# Reshaping a minibinder against aminoalkylphosphonate N-acetyltransferase

The binder covers a mostly helical surface on aminoalkylphosphonate N-acetyltransferase from Enterobacterales. Leucines, alanines and a tryptophan form a nonpolar patch there, bordered by aspartates and arginines. The binder, 71 residues long, lays its second and third helices across it.

Target sequence: MSVELRSATLNDWQSVYGLICELKQREFDRDAFRAGFAANLLDSRFRYQLALHNGHPVAMVGLHLQFHLHHVNWIAEIQELVVMPQGRGLGIGKRLLAWAEQEARQEGAEMIELSTSTGRQDAHRFYQREAYQPTHVRFTKAL

Starting binder: GVTVEELRRATRELARLYPRIRDPVVAELTAFLLEVLGEFLGSKRAGDPRRRATMYHIAARHTRRVREILQ

Here is the predicted structure of the unmutated complex.
Amino acid sequence: MSVELRSATLNDWQSVYGLICELKQREFDRDAFRAGFAANLLDSRFRYQLALHNGHPVAMVGLHLQFHLHHVNWIAEIQELVVMPQGRGLGIGKRLLAWAEQEARQEGAEMIELSTSTGRQDAHRFYQREAYQPTHVRFTKAL
Amino acid sequence: GVTVEELRRATRELARLYPRIRDPVVAELTAFLLEVLGEFLGSKRAGDPRRRATMYHIAARHTRRVREILQ
Repeated sequence: MSVELRSATLNDWQSVYGLICELKQREFDRDAFRAGFAANLLDSRFRYQLALHNGHPVAMVGLHLQFHLHHVNWIAEIQELVVMPQGRGLGIGKRLLAWAEQEARQEGAEMIELSTSTGRQDAHRFYQREAYQPTHVRFTKAL
Repeated sequence: GVTVEELRRATRELARLYPRIRDPVVAELTAFLLEVLGEFLGSKRAGDPRRRATMYHIAARHTRRVREILQ
């Protein structure tokens, strides 16, 4: 059994697209995805790590680093964390989370945070098991 | 909204900068974006004003970053 972690590159866009579709349970505009992914890769504050099982991408984490004025410090955010059904039960989610936390620590972030929808109970249990605290409510409004 | 001609002009602006890029990673990312923009503009999907607006803002942000890198 072989699980390898590595950074995503442009050549991975189709695999990353499939992972995002699994995370959100829907399809997206492929033109915007391809363009946006390339644009994000240009910005070193976006970090994307893949997990490959036997050479095939089965999971990813997306990390964003930003200086938050109200913290007067760098904060890391997990924007995406998803494991395909065929990659579950192998500890891959925990390995990707550990990578994200170490990446954030290396960049001097004082904390790492995320938001997950209220309906994602499995995600809520996972993050609480990994010592994340549900300290905030996220409000959204469509524009 | 963003017209097809406005998006085409934004794409040509980025294409004009492309030969000046020295960093091979930045060049690869920019070439990829130009390819996506060209495919979009040559398709019927370019008739969708919401998709055009999304593509325009992505192109404009990337162009701004490339200009910063070149200076």

All structures and shifts in binding described here are computed, and none has been confirmed by measurement. Each round changes the binder and compares the variant with the reference, the best design so far. Changes are carried forward only when they improve on it.

## Round 1: glutamate 28 to serine

Relative to the reference, changing glutamate 28 to serine leaves the predicted association about the same. On helix 2, Glu28 rests against the target's Leu10, which the shorter serine only grazes. That contact seems to matter little, and the starting design remains the reference.

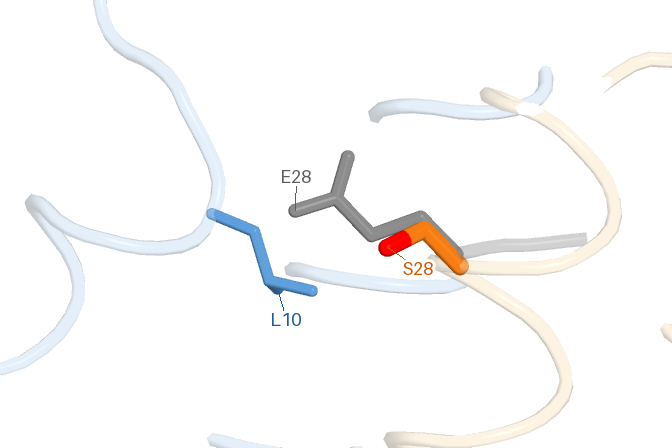
Glutamate 28 to serine beside the target's Leu10, with the old side chain gray, the new one orange and target residues blue. Only one of the repeated predictions is pictured each time, with dashes for its possible hydrogen bonds; only those that persist from model to model count as bonds in the text.

## Round 2: methionine 55 to leucine

With methionine 55 changed to leucine, predicted binding goes down. Met55, on helix 3, lies against the target's Asp31 and Ala35, whereas the variant cannot be placed reliably on the target. Leucine is also nonpolar, but its shorter, branched side chain may fit less well.

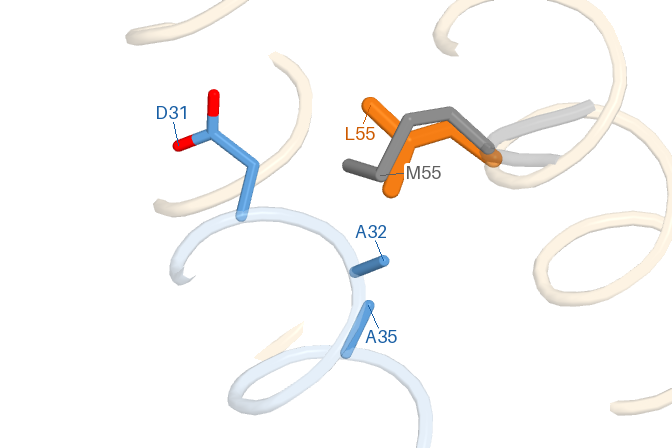
Methionine 55 to leucine, with the target's Asp31, Ala32 and Ala35.

## Round 3: leucine 29 to isoleucine and glutamate 39 to phenylalanine

Changing leucine 29 to isoleucine and glutamate 39 to phenylalanine is expected to make the binder less potent. On helix 2, Leu29 nestles among the target's Leu10, Leu41 and Leu42, and Glu39 forms a salt bridge with the target's Arg34. The variant's position is uncertain, and either the altered branching or the lost charge could be responsible.

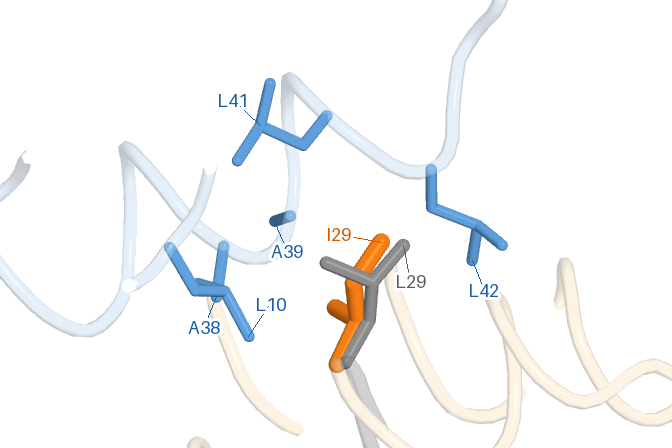
Leucine 29 to isoleucine, laid onto the earlier design's pose, with the target's Leu10, Ala38, Ala39, Leu41 and Leu42.

## Round 4: methionine 55 to glutamine

Changing methionine 55 to glutamine weakens predicted affinity, and no dependable binding arrangement emerges. Glutamine has about methionine's length but would bring a polar amide toward the target's Ala35. Together with round 2, this suggests that both reach and nonpolar character matter here.

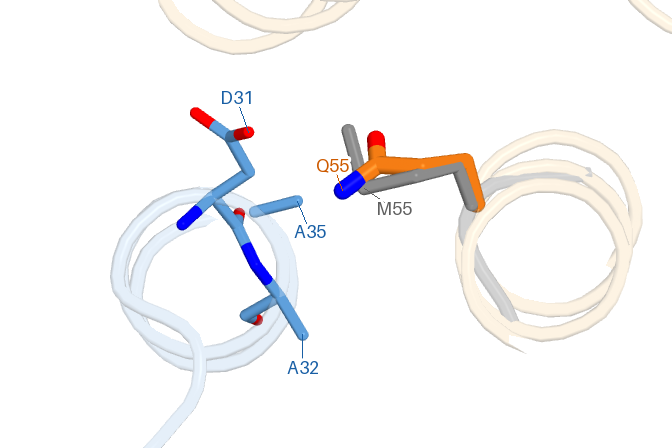
Methionine 55 to glutamine, with the target's Asp31, Ala32 and Ala35.

## Round 5: phenylalanine 32 to leucine and methionine 55 to alanine

The variant with phenylalanine 32 changed to leucine and methionine 55 to alanine is predicted to bind far less strongly than the reference. Phe32, on helix 2, spans the target's Leu10, Trp13, Arg34 and Ala38. The variant has no well-defined placement. Both replacements are smaller and probably leave gaps, but their effects cannot be separated.

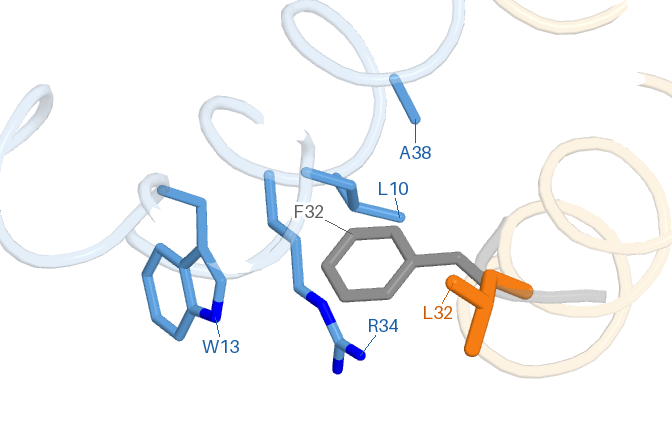
Phenylalanine 32 to leucine, with the target's Leu10, Trp13, Arg34 and Ala38.

## Round 6: phenylalanine 32 to tryptophan

Relative to the reference, changing phenylalanine 32 to tryptophan weakens the modelled association. How the variant sits is unclear. Tryptophan keeps the aromatic character, but its double ring may be too large for the space beside the target's Leu10 and Trp13.

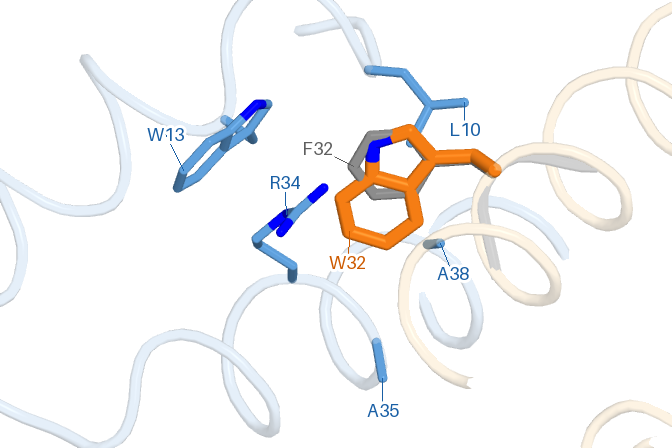
Phenylalanine 32 to tryptophan, laid onto the earlier design's pose, with the target's Leu10, Trp13, Arg34, Ala35 and Ala38.

## Round 7: valine 25 to arginine and arginine 65 to asparagine

With valine 25 changed to arginine and arginine 65 to asparagine, predicted binding goes up. Val25, on helix 2, has no lasting contact with the target, but the long arginine donates a hydrogen bond to the backbone of the target's Leu41. On helix 3, Asn65 touches the target's Leu42, as Arg65 does. The new bond is a plausible cause, although neither change is tested alone. Both enter the reference.

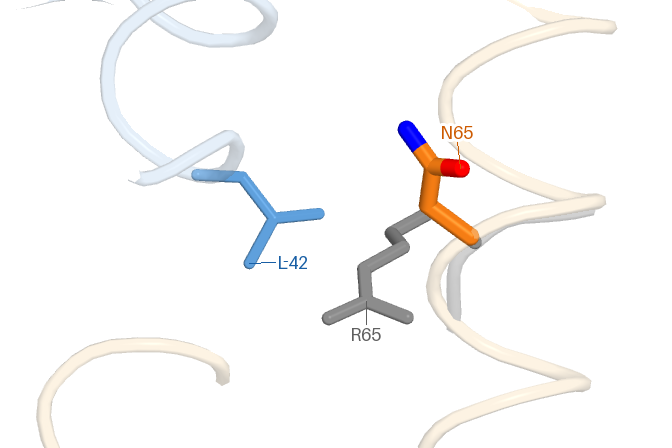
Arginine 65 to asparagine, with the target's Leu42.

## Round 8: leucine 29 to tyrosine

Changing leucine 29 to tyrosine is expected to lower the binder's potency. Tyrosine still meets the target's Leu10, Leu41 and Leu42, but other contacts disappear. The binder's Phe32 leaves the target's Trp13, Met55 leaves the target's Ala35, and Arg51 loses its salt bridge to the target's Asp29. The bulkier ring may shift the whole binder.

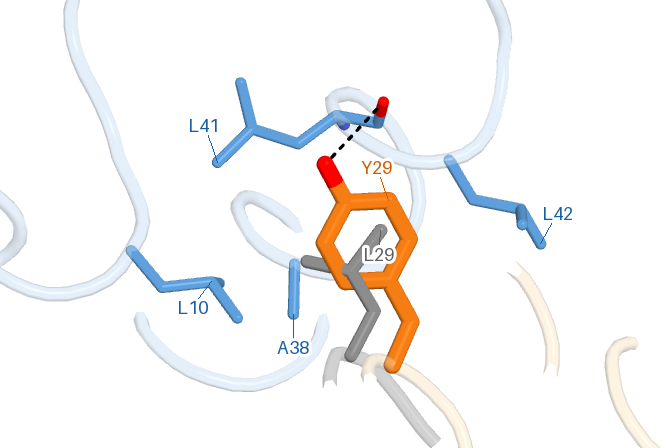
Leucine 29 to tyrosine, with the target's Leu10, Ala38, Leu41 and Leu42.

## Round 9: histidine 62 to phenylalanine

Changing histidine 62 to phenylalanine greatly improves predicted affinity. His62, on helix 3, lies against the target's Ala39 and Leu42, and phenylalanine keeps these contacts while also reaching Ala38. These target side chains offer histidine no hydrogen-bonding partner, so a slightly larger, wholly nonpolar ring probably suits them better. This variant becomes the reference.

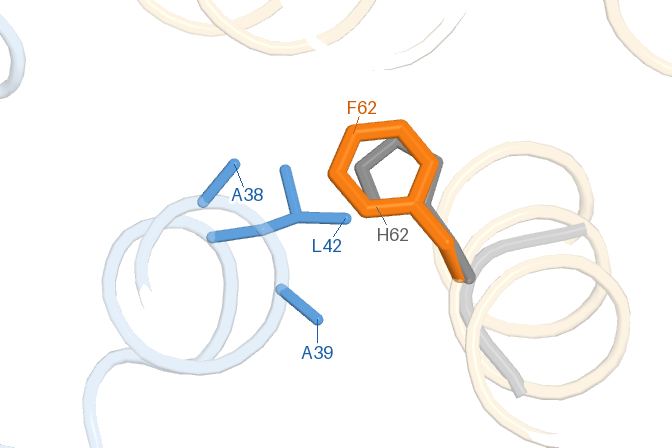
Histidine 62 to phenylalanine, with the target's Ala38, Ala39 and Leu42.

## Round 10: glutamate 28 to methionine and glutamate 39 to lysine

The variant with glutamate 28 changed to methionine and glutamate 39 to lysine is computed to bind far less strongly. In the present reference Glu28 only brushes the target's Leu10, and methionine does no more. Lys39 loses the salt bridge and brings a positive charge near the target's Arg34. That reversal is the likelier cause, though it is not isolated.

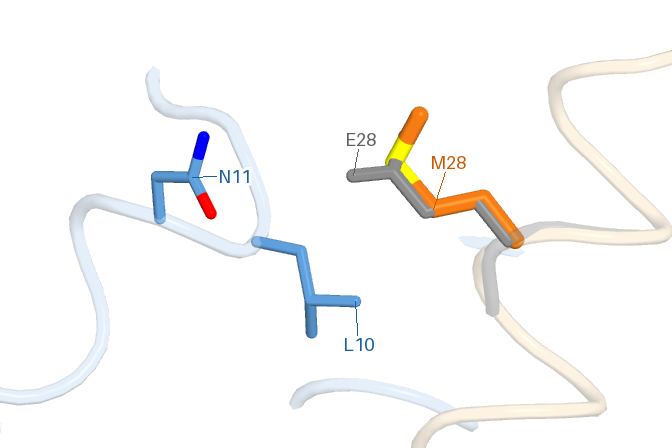
Glutamate 28 to methionine, with the target's Leu10 and Asn11.

## Round 11: leucine 29 to phenylalanine and valine 66 to phenylalanine

Relative to the reference, changing leucine 29 and valine 66 to phenylalanine sharply weakens the predicted association. Phe29 keeps leucine's partners, which now include the target's Ala38. On helix 3, Val66 skims the target's Leu42, but Phe66 finds no consistent partner. The binder's Arg25 gains contact with that leucine as Ile69 loses it, and Phe62 leaves the target's Ala38. The added bulk may disturb neighboring side chains.

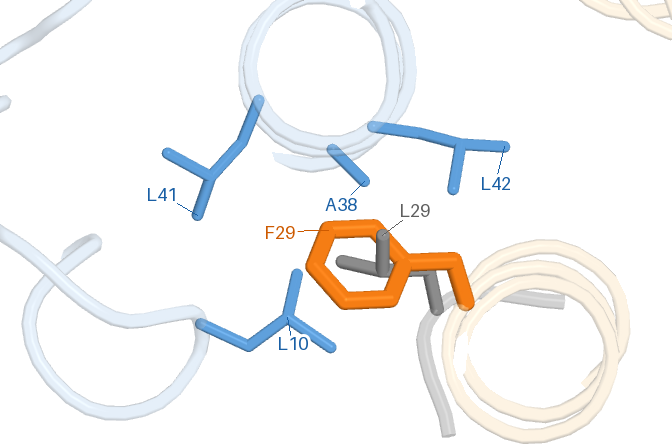
Leucine 29 to phenylalanine, with the target's Leu10, Ala38, Leu41 and Leu42.

## Round 12: leucine 29 to phenylalanine and arginine 61 to aspartate

With leucine 29 changed to phenylalanine and arginine 61 to aspartate, predicted binding falls. Arg61, on helix 3, sits near the target's like-charged Arg45. Aspartate removes that pairing but makes no stable contact. Meanwhile, Phe29 misses the target's Ala38, and the binder's Arg25 loses its hydrogen bond. Any electrostatic relief may be outweighed by the ring's poorer fit.

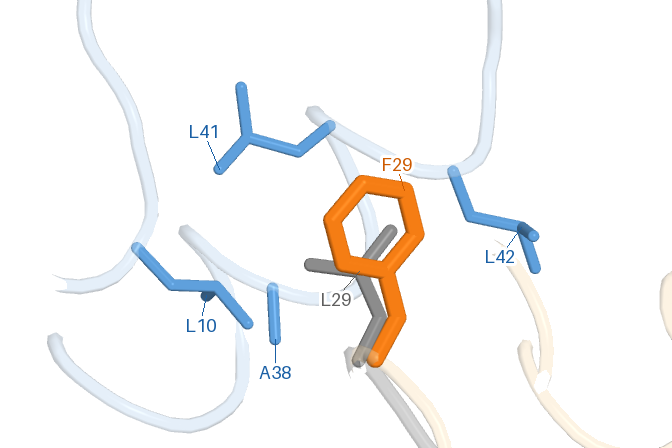
Leucine 29 to phenylalanine, with the target's Leu10, Ala38, Leu41 and Leu42.

## Round 13: phenylalanine 62 to leucine

Changing phenylalanine 62 to leucine is expected to make the binder much less potent, and its placement becomes unreliable. Nonpolar character alone therefore seems insufficient. A broad, flat ring may be needed to cover the target's Ala38, Ala39 and Leu42.

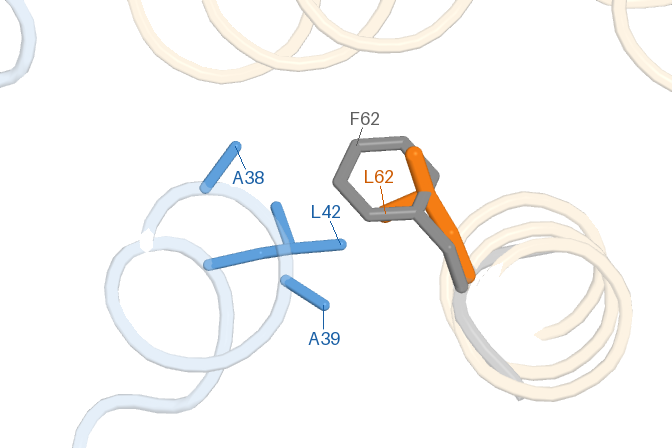
Phenylalanine 62 to leucine, with the target's Ala38, Ala39 and Leu42.

## Round 14: glutamate 39 to lysine and phenylalanine 62 to leucine

Changing glutamate 39 to lysine and phenylalanine 62 to leucine greatly weakens predicted affinity. The variant gives up both the charge that pairs with the target's Arg34 and the ring over its alanines, and cannot be positioned with confidence. Leu62 alone causes a large predicted loss, so little can be inferred about the lysine.

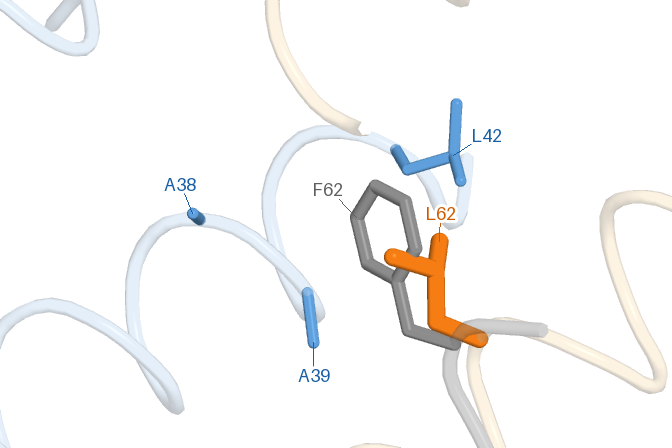
Phenylalanine 62 to leucine, with the target's Ala38, Ala39 and Leu42.

## Round 15: glutamate 39 to threonine and valine 66 to methionine

The variant with glutamate 39 changed to threonine and valine 66 to methionine is predicted to bind far less strongly. Met66 makes fuller contact with the target's Leu42 than valine does, but the short, neutral Thr39 cannot replace the salt bridge to the target's Arg34. The lost bridge may count for more than the added packing.

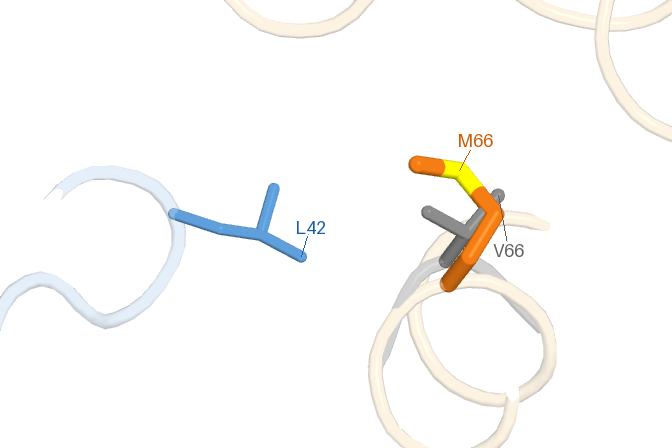
Valine 66 to methionine, with the target's Leu42.

## Round 16: valine 66 to methionine and isoleucine 69 to methionine

Relative to the reference, changing valine 66 and isoleucine 69 to methionine weakens the computed association. Both methionines lie against the target's Leu42, which Ile69 already reaches from the end of helix 3, so the contacts do not explain the loss. It is milder than in round 15, which shares Met66 but lacks Glu39.

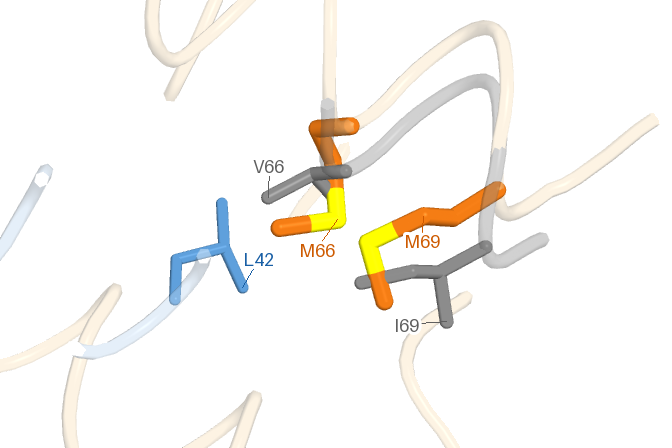
Valine 66 and isoleucine 69 to methionine, with the target's Leu42.

## Round 17: phenylalanine 32 to tyrosine

With phenylalanine 32 changed to tyrosine, predicted binding goes down. Tyrosine keeps the target's Leu10, Arg34 and Ala38 as partners and adds a hydrogen bond to Arg34, but it loses Trp13. The binder's Val36 also leaves the target's Asp31. The new bond apparently does not repay the disturbed packing.

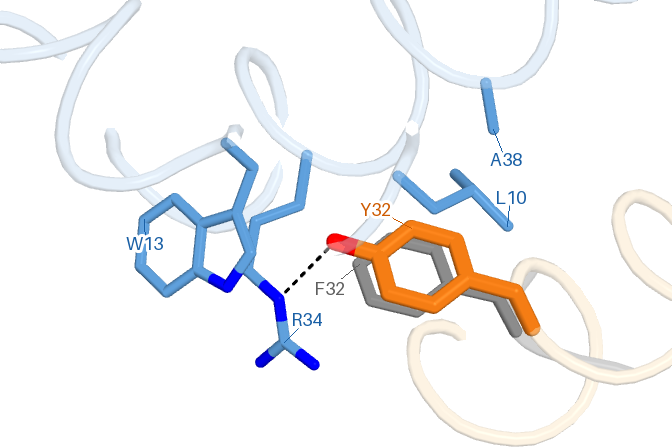
Phenylalanine 32 to tyrosine, with the target's Leu10, Trp13, Arg34 and Ala38.

## Round 18: glutamine 71 to arginine

Changing glutamine 71 to arginine is expected to leave the binder about equally potent. Neither side chain engages the target from this position at the chain's end. The binder's Phe62 loses contact with the target's Ala38 at no evident cost, so that contact alone is unlikely to explain the ring's value. The reference is unchanged.

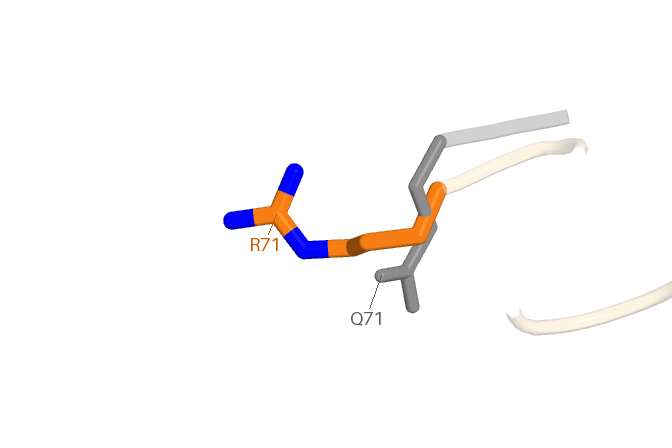
Glutamine 71 to arginine, with no target residue close enough to be drawn.

## Round 19: arginine 25 to lysine and glutamate 39 to isoleucine

Changing arginine 25 to lysine and glutamate 39 to isoleucine weakens predicted affinity. Lysine keeps the charge but not the hydrogen bond to the backbone of the target's Leu41, and isoleucine cannot pair with the target's Arg34. The binder's Arg61 gains a hydrogen bond to the target's Asn40, while Val36 leaves the target's Asp31. Either change could account for the decline.

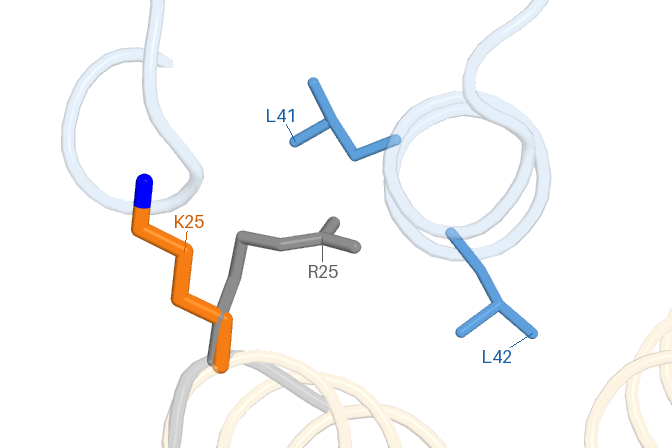
Arginine 25 to lysine, with the target's Leu41 and Leu42.

## The final design

The best design is the reference from round 9, which carries valine 25 to arginine, histidine 62 to phenylalanine and arginine 65 to asparagine. It is predicted to bind far better than the starting design, with a confidently modelled interface.

Final binder: GVTVEELRRATRELARLYPRIRDPRVAELTAFLLEVLGEFLGSKRAGDPRRRATMYHIAARFTRNVREILQ

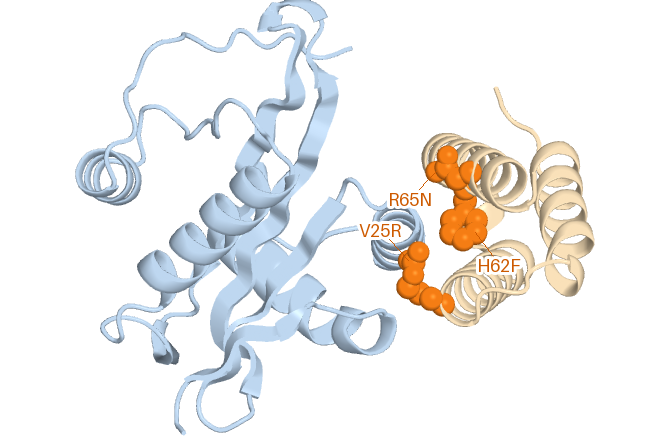
The final complex, with the target pale blue, the binder pale orange and the side chains that differ from the start as orange spheres.

## What this target wants from a binder

The predictions favor a closely fitted nonpolar core. Phenylalanine at binder position 62, over the target's Ala38, Ala39 and Leu42, gives the clearest gain and outperforms both histidine and leucine. They also favor leucine at 29 among the target's leucines, phenylalanine at 32 beside its Trp13, and methionine at 55 against its Asp31 and Ala35. The binder's Val26, Leu33, Val36, Phe40 and Ile58 add packing but are never varied.

At the edges, the predictions favor glutamate at 39 facing the target's Arg34 and arginine at 25 reaching the backbone of its Leu41, although both conclusions rest on paired changes. The binder's Arg45 and Arg51, also never varied, form salt bridges with the target's Asp31 and Asp29, respectively. Positions 28 and 71 each tolerate the one replacement tested alone.

The predictions argue against aromatic rings at 29, any of the tested replacements at 32 or 55, and loss of the negative charge at 39. Larger side chains at 66, tested only in pairs, bring no gain. On this surface, an added contact appears to help only when the surrounding fit is preserved.